# Recognition of a Bacillales L,D-transpeptidase domain by a minibinder

The target was a Bacillales protein containing an L,D-transpeptidase catalytic domain, a fold associated with cell wall cross-linking.

Target sequence: MFALLLIFLLPSGAHAASGQKLDSKYTRYAQFIVIDKSSNKLMYYEKGKLIKSFSVATGKKPSYTPEGLFKIHEKVKNRPYYKERIKGGDPRNPLGARWLGINVKINGKASYAYAIHGTNNPGSIGKYVSAGCIRMHNKDVIWLYDRVKMSTPVLIQK

Starting minibinder, 72 residues: QSRFSDDEFPRNAFQDLAQRFGRRQFRRAFRDFLRNGRDSAFYNRLRDFAAEDFGLSARDFEEIFRYALRQQ

Co-folded model of the target and the binder:
């Protein structure tokens, strides 16, 4: 009498639909990204509907990844890592496959050092280990990059 | 080849730095630097920008800037 238990296994479609609700003041945006540092999750919304949620890595200390409402101001495939003279697309490149720059301001001055980007160290995802950027698995940042338009809002919260 | 060669590094870094700065703005400022004022204000501003955005050391930035001067 084991057949009845198997019939009640539902597909996990609820996981795709059961994400965190977006604050109503943001539901008017065609695209919206929330990065929740407390859970190390990135949630992607379209017109207030949660489309996908991803695991991320964020700053080693809370202050390393600034909180606030920002926007995508740069998109780069295979960004070079000039600090170590590593070409874009190289497996050793710590920036991974995609770079989605966000317009962080430090004391009123724009910084271009912050982004949502891929990684060469997938074991770091889900951990508080970065110098401030938001790391994603390469497959996940590629998916996001292919959809996200310039000026898409990015809310980083605790 | 995983790393930039000695010739590739300054060329690629300079092109990306100029694009990040704003290509039209950069060309105008660099030309003014060459023609009218070789003061350190433009150099220092570009160096600080490269350090903040690309993580470049002062030594690496000087290499890139020398390359740019030789291309003129």
């Amino acid at each position: 009498m084991f057949a009845l238990l198997l019939i009640f296994l539902l597909p996990s479609g609820a996981h795709a639909a059961s994400g965190q609700k977006l604050d109503s003041k943001y539901t008017r945006y065609a695209q919206f990204i929330v990065i929740d540092k407390s859970s190390n999750k990135l949630m992607y919304y379209e017109k207030g509907k949660l489309i996908k949620s991803f695991s991320v890595a964020t700053g080693k200390k809370p202050s390393y990844t600034p909180e606030g409402l920002f926007k995508i101001h740069e998109k780069v495939k295979n960004r070079p890592y000039y600090k170590e003279r590593i070409k874009g697309g190289d497996p050793r490149n710590p920036l991974g496959a995609r770079w989605l720059g966000i317009n962080v301001k430090i004391n009123g001055k724009a910084s271009y050092a912050y982004a949502i980007h891929g990684t060469n160290n997938p074991g770091s995802i889900g951990k508080y280990v970065s110098a401030g950027c938001i790391r994603m698995h390469n497959k996940d940042v590629i998916w996001l990059y292919d959809r996200v338009k310039m000026s898409t809002p990015v809310l980083i919260q605790k | 080849q995983s790393r930039f060669s000695d010739d590739e590094f300054p060329r690629n870094a300079f092109q990306d730095l100029a694009q990040r700065f704003g290509r039209r703005q950069f060309r105008r400022a660099f030309r003014d630097f060459l023609r009218n004022g070789r003061d350190s204000a433009f150099y220092n501003r570009l160096r600080d920008f490269a350090a903040e955005d690309f993580g470049l050391s002062a030594r690496d930035f000087e290499e890139i800037f020398r390359y740019a001067l030789r291309q003129q």

The site consisted mostly of loops. One stretch of the target presented the aromatic Y82 among the basic residues R79, R85 and K87, another carried S111 and Y112, and a strand contributed the acidic E74. The binder met it with an N-terminal loop and several helices.

All structures and binding effects described here were computed, and would need experiments to confirm them. Each candidate was built on and compared with the baseline, the best design up to that point.

## Candidate 1: F4L and F9L

The F4L/F9L variant was predicted to lose affinity for the target. Binder F4, in the N-terminal loop, had lain against target P80, Y82 and R85 through K87, while F9 in helix 1 touched Y82 and R85. The variant could not be placed reliably. Removing both rings may have left too little surface against that loop, and the starting design remained the baseline.

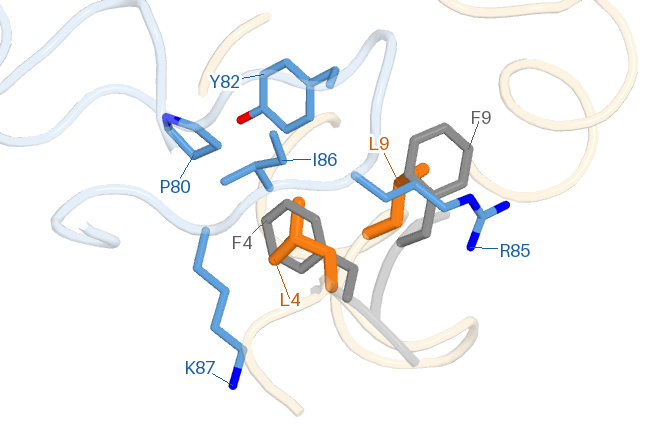
F4L and F9L near target P80, Y82, R85, I86 and K87, with old side chains gray, new ones orange and target residues blue. In every panel, a dashed line is a polar contact in that particular model; the text counts only contacts that most of the models share.

## Candidate 2: F4L and E52R

Relative to the baseline, F4L with E52R made a better predicted binder. L4 kept the backbone hydrogen bond to target R85 and still touched Y82, R85 and K87. In helix 3, binder E52 had formed a salt bridge with target K109, whereas R52 only grazed A110 and A113. These contacts did not explain the gain. Both changes were carried forward.

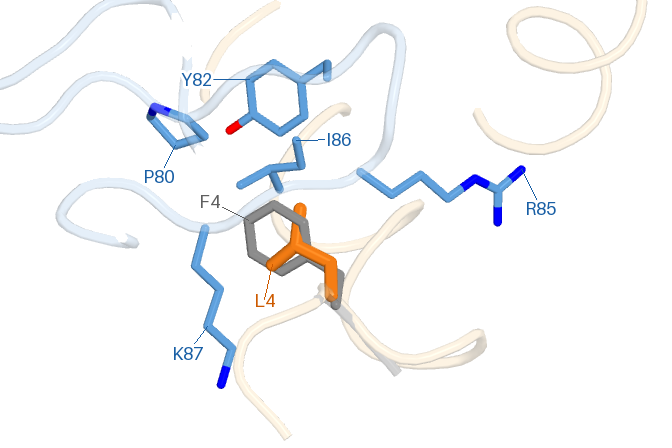
F4L beside target P80, Y82, R85, I86 and K87.

## Candidate 3: N12L and L56I

N12L with L56I was expected to leave the binder far better able to bind. Position 12 in helix 1 and position 56 in the loop after helix 3 both kept touching target Y82, and the former retained its backbone hydrogen bond. Leucine plausibly suited the ring better than a polar amide, though neither change was tested alone. Elsewhere, binder D53 gained a hydrogen bond to target S111, and binder E8 lost its salt bridge to K87. This became the baseline.

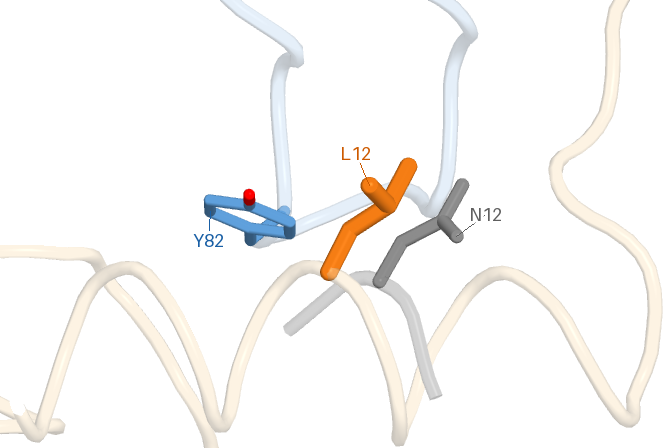
N12L beside target Y82.

## Candidate 4: A13W and I56F

The A13W/I56F variant was predicted to lose much of its affinity. Binder A13, in helix 1, and I56 had both rested against target Y82. With large rings at both positions, no dependable complex emerged, probably because the space around the tyrosine was overfilled. The pair was discarded.

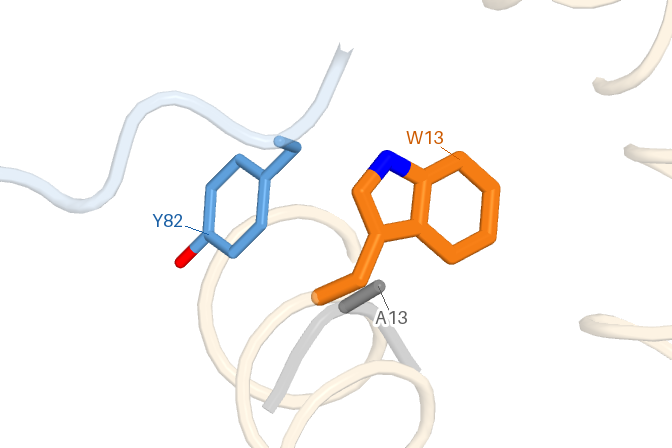
A13W beside target Y82.

## Candidate 5: L4R and F54E

Relative to the baseline, L4R with F54E made a far poorer binder in the prediction. In helix 3, E54 still touched target Y82 and turned the phenylalanine's contact with R79 into a salt bridge. However, R4 made no lasting contact, the binder shifted, and its S2 lost hold of target K87, D90 and R92. Arginine may have been unwelcome beside the basic loop. Neither change was kept.

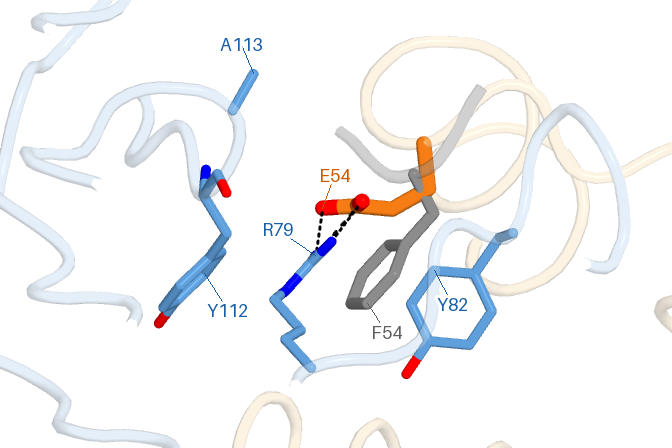
F54E with target R79, Y82, Y112 and A113.

## Candidate 6: D53N and F54L

D53N with F54L was expected to leave the binder about as able to bind as before. In helix 3, N53 kept its hydrogen bond to the backbone of target Y112 but lost S111, while L54 kept Y82 but lost R79. Neither the charge nor the ring appeared essential in this combination. The baseline stood.

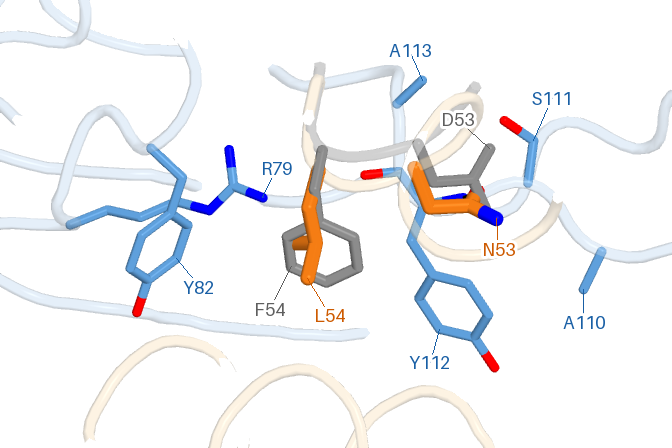
D53N and F54L with target R79, Y82 and A110 through A113.

## Candidate 7: F9A and R20L

The F9A/R20L variant was predicted to suffer a large loss of affinity. In helix 1, F9 had covered target Y82 and R85, and R20 had paired with E74 and leaned on Y112. No trustworthy arrangement was found for the variant. Alanine could not replace a ring's surface, nor leucine a salt bridge, but the cost could not be divided between them. Both were dropped.

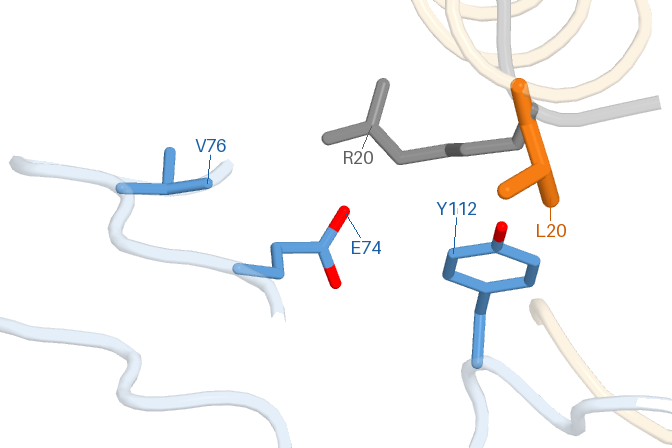
R20L with target E74, V76 and Y112, the variant laid onto the earlier design's pose.

## Candidate 8: R20A

Relative to the baseline, R20A made a roughly equivalent predicted binder. A20 gave up the salt bridge to target E74, but still touched Y112 and hydrogen-bonded to it through the backbone. The ion pair thus seemed dispensable, which cast suspicion on F9A in candidate 7. The baseline kept R20.

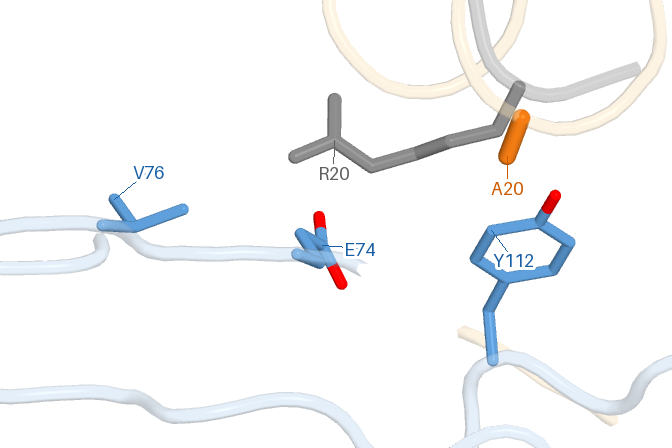
R20A with target E74, V76 and Y112.

## Candidate 9: R3K and F54W

R3K with F54W was expected to leave the binder less able to bind. In the N-terminal loop, K3 exchanged a contact with the like-charged target R85 for a hydrogen bond to the E84 backbone. W54 touched Y82 but no longer R79, and binder L12 lost its packing against Y82. The bulky indole may have disturbed the fit around the tyrosine. The pair was set aside.

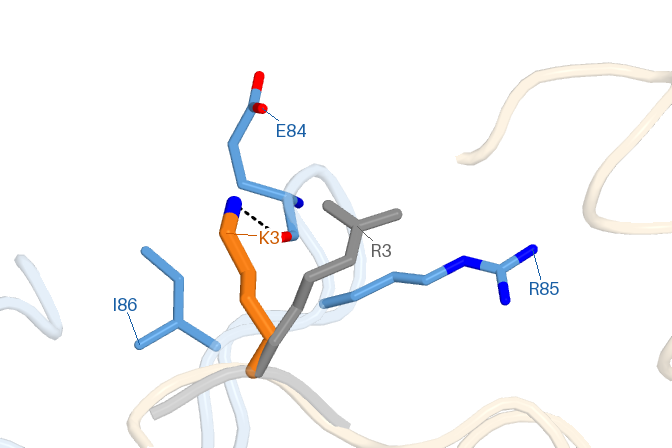
R3K with target E84, R85 and I86.

## Candidate 10: I56W

The I56W variant was predicted to lose affinity sharply. Binder I56 had fitted against target Y82, but with tryptophan there the complex could not be modelled with confidence. Together with candidate 4, this suggested room for an aliphatic side chain but not a large ring. I56 stayed.

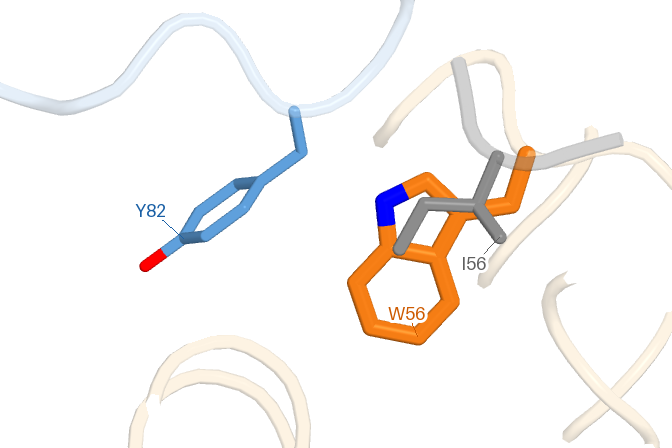
I56W beside target Y82.

## Candidate 11: L4E

Relative to the baseline, L4E made a poorer predicted binder. Although target R85 and K87 offered positive charges, E4 lost the leucine's packing and backbone hydrogen bond, and binder S2 again came away from K87, D90 and R92. Since either charge at position 4 accompanied this release, a nonpolar side chain probably anchored the N-terminal loop. L4 was retained.

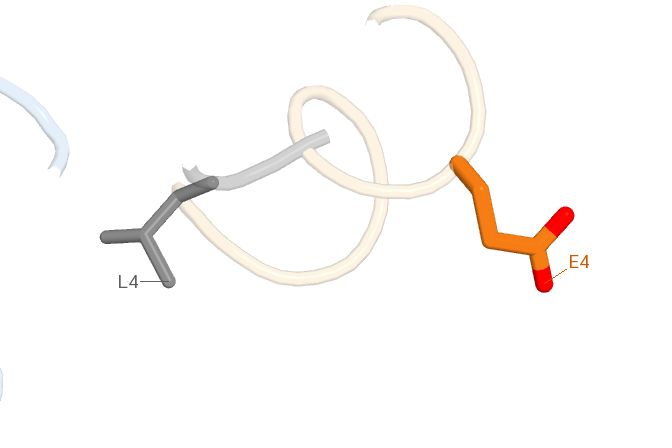
L4E, with the old binder laid onto the new pose and no target residue near enough to be drawn.

## Candidate 12: R20A and R59A

R20A with R59A was expected to leave the binder about equally able to bind. A20 again lost target E74 while staying against Y112. Position 59, in helix 4, had no persistent target contact as either residue, consistent with little effect. The baseline was unchanged.

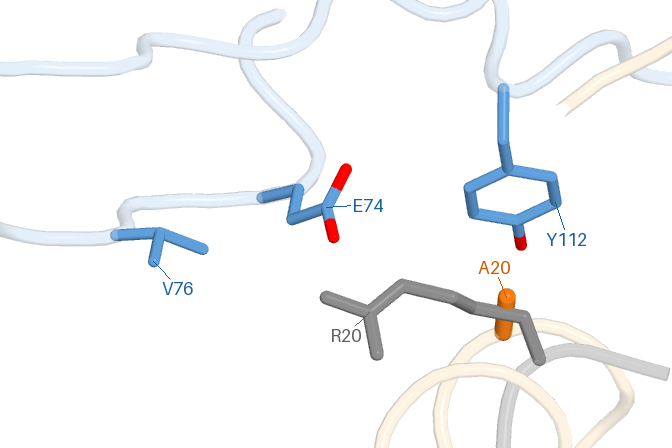
R20A beside target E74, V76 and Y112.

## Candidate 13: F21Y

The F21Y variant was predicted to gain affinity. Binder F21, in helix 1, had made no stable contact with the target, whereas Y21 lay against Y112. The added hydroxyl may have extended or reoriented the side chain enough to reach that ring, although no new hydrogen bond appeared. This became the baseline.

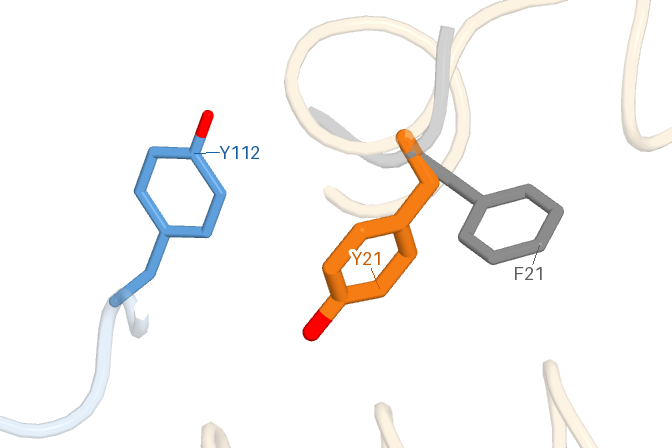
F21Y beside target Y112.

## Candidate 14: F9R and R20A

Relative to the baseline, F9R with R20A made a far poorer predicted binder. The variant had no reliable placement, leaving in doubt the contacts of binder position 9 with target Y82 and R85, and of position 20 with E74 and Y112. Because R20A had been tolerated earlier, F9R was the likelier cause: it removed a ring and introduced a positive charge near R85. Neither change was adopted.

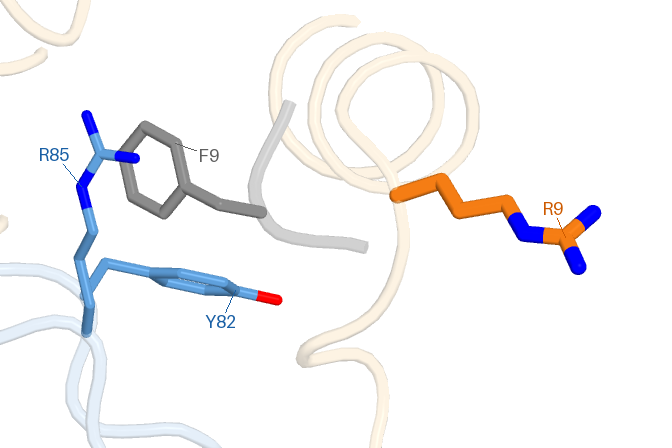
F9R with target Y82 and R85, the variant laid onto the earlier design's pose.

## Candidate 15: L12F and D16Y

L12F with D16Y was expected to weaken the binder's hold. In helix 1, F12 merely brushed target Y82. Y16 still touched that ring and reached R79, but hydrogen-bonded to E74 where D16 had bonded to Y82. Binder F54 also moved from Y82 to Y112. The added bulk seemed to loosen the enclosure of Y82, and the baseline stood.

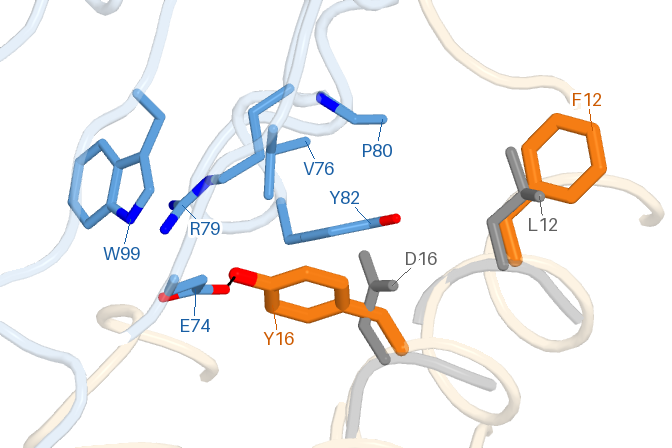
D16Y and L12F with target E74, V76, R79, P80, Y82 and W99.

## Candidate 16: E63M

The E63M variant was predicted to keep roughly the baseline's affinity. In helix 4, methionine replaced a salt bridge to target R85 with packing against the same residue, while binder D6 gained a salt bridge to it. These exchanges may have offset each other. E63 was kept.

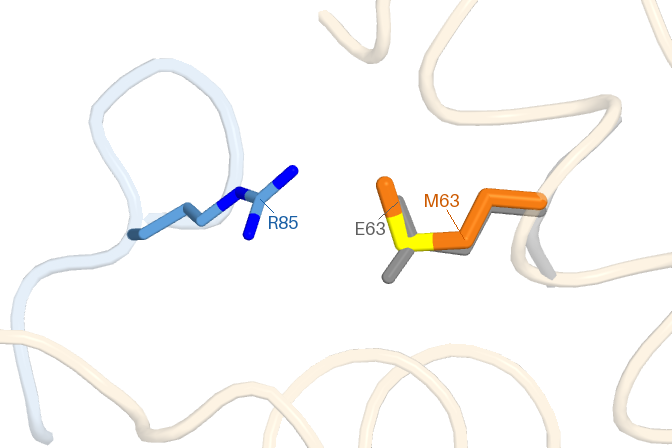
E63M beside target R85.

## Candidate 17: Q1K and F54Y

Relative to the baseline, Q1K with F54Y made a poorer predicted binder. The N-terminal K1 retained a backbone hydrogen bond to target K87, and Y54 still touched R79 and Y82. Only the packing of binder D53 against target S111 disappeared, so the contacts offered little explanation. The pair was dropped.

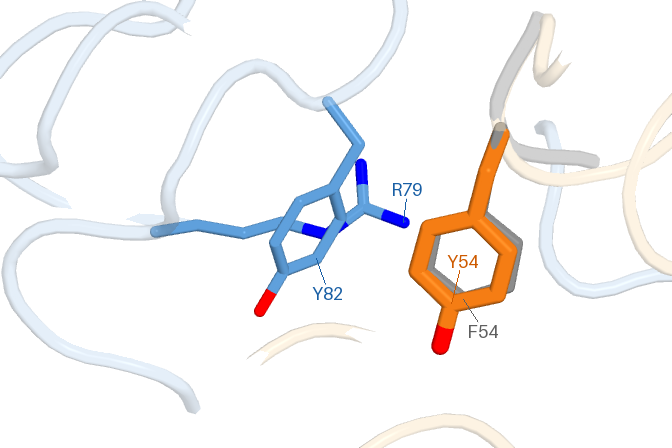
F54Y with target R79 and Y82.

## Candidate 18: S2Q and A13E

S2Q with A13E was expected to leave the binder far less able to bind. Binder S2 had touched target D90 and hydrogen-bonded to K87 and R92, while A13 sat against Y82. The variant yielded no credible complex. Either longer side chain might have crowded its site, and glutamate would also have put a charge against the ring. Both were discarded.

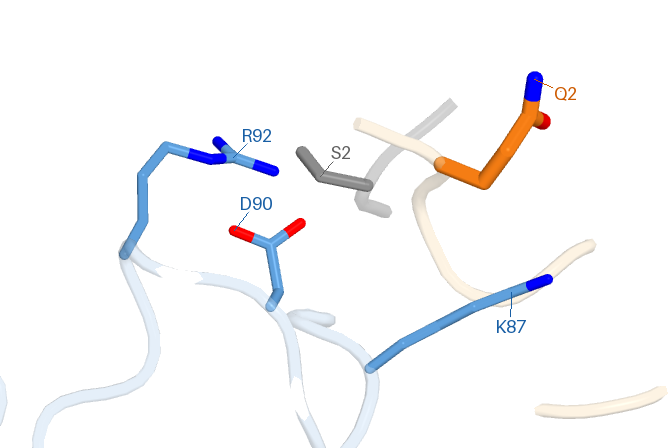
S2Q with target K87, D90 and R92.

## Candidate 19: R3D and D60I

The R3D/D60I variant was predicted to lose affinity heavily. Binder R3 had hydrogen-bonded to the backbone of target E84, and D60 in helix 4 had formed a salt bridge with R85. The variant's position on the target was uncertain. Aspartate could not donate a side-chain hydrogen bond, nor isoleucine pair with a charge, and either loss could have mattered. The baseline stood.

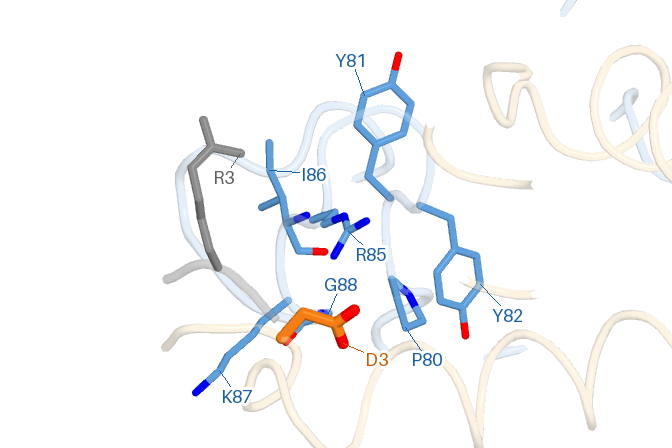
R3D with target P80, Y81, Y82 and R85 through G88, the variant laid onto the earlier design's pose.

## What the target favored

The best design was candidate 13, carrying F4L, N12L, F21Y, E52R and L56I. It was predicted to bind far better than the start, with a confidently modelled interface.

Final sequence: QSRLSDDEFPRLAFQDLAQRYGRRQFRRAFRDFLRNGRDSAFYNRLRDFAARDFGISARDFEEIFRYALRQQ

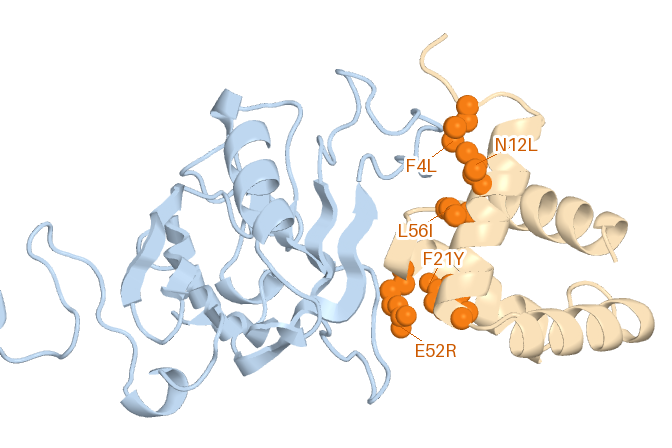
The whole final complex, with the target pale blue, the binder pale orange and side chains differing from the start as orange spheres.

The predictions favored a close, largely nonpolar enclosure of target Y82: binder F9, an aliphatic L12 and I56, a small A13 and a hydrophobic F54, with D16 supplying a hydrogen bond. They also favored a nonpolar residue at position 4, where the backbone paired with target R85, supported by the hydrogen bonds of S2 and R3. Around target Y112, the preferred design offered a tyrosine at position 21 and a hydrogen-bonding side chain at 53. The salt bridges from binder R20 and E63 appeared replaceable, while the need for D60 and R52 was unresolved.

The clearest things to avoid, each tested alone, were tryptophan at binder position 56 and glutamate at position 4. Paired changes also argued against replacing F9, putting arginine at 4, enlarging residues 2, 12, 13 or 16, and placing tryptophan, tyrosine or glutamate at 54. Overall, the predictions favored a snug fit around Y82 over added bulk or charge.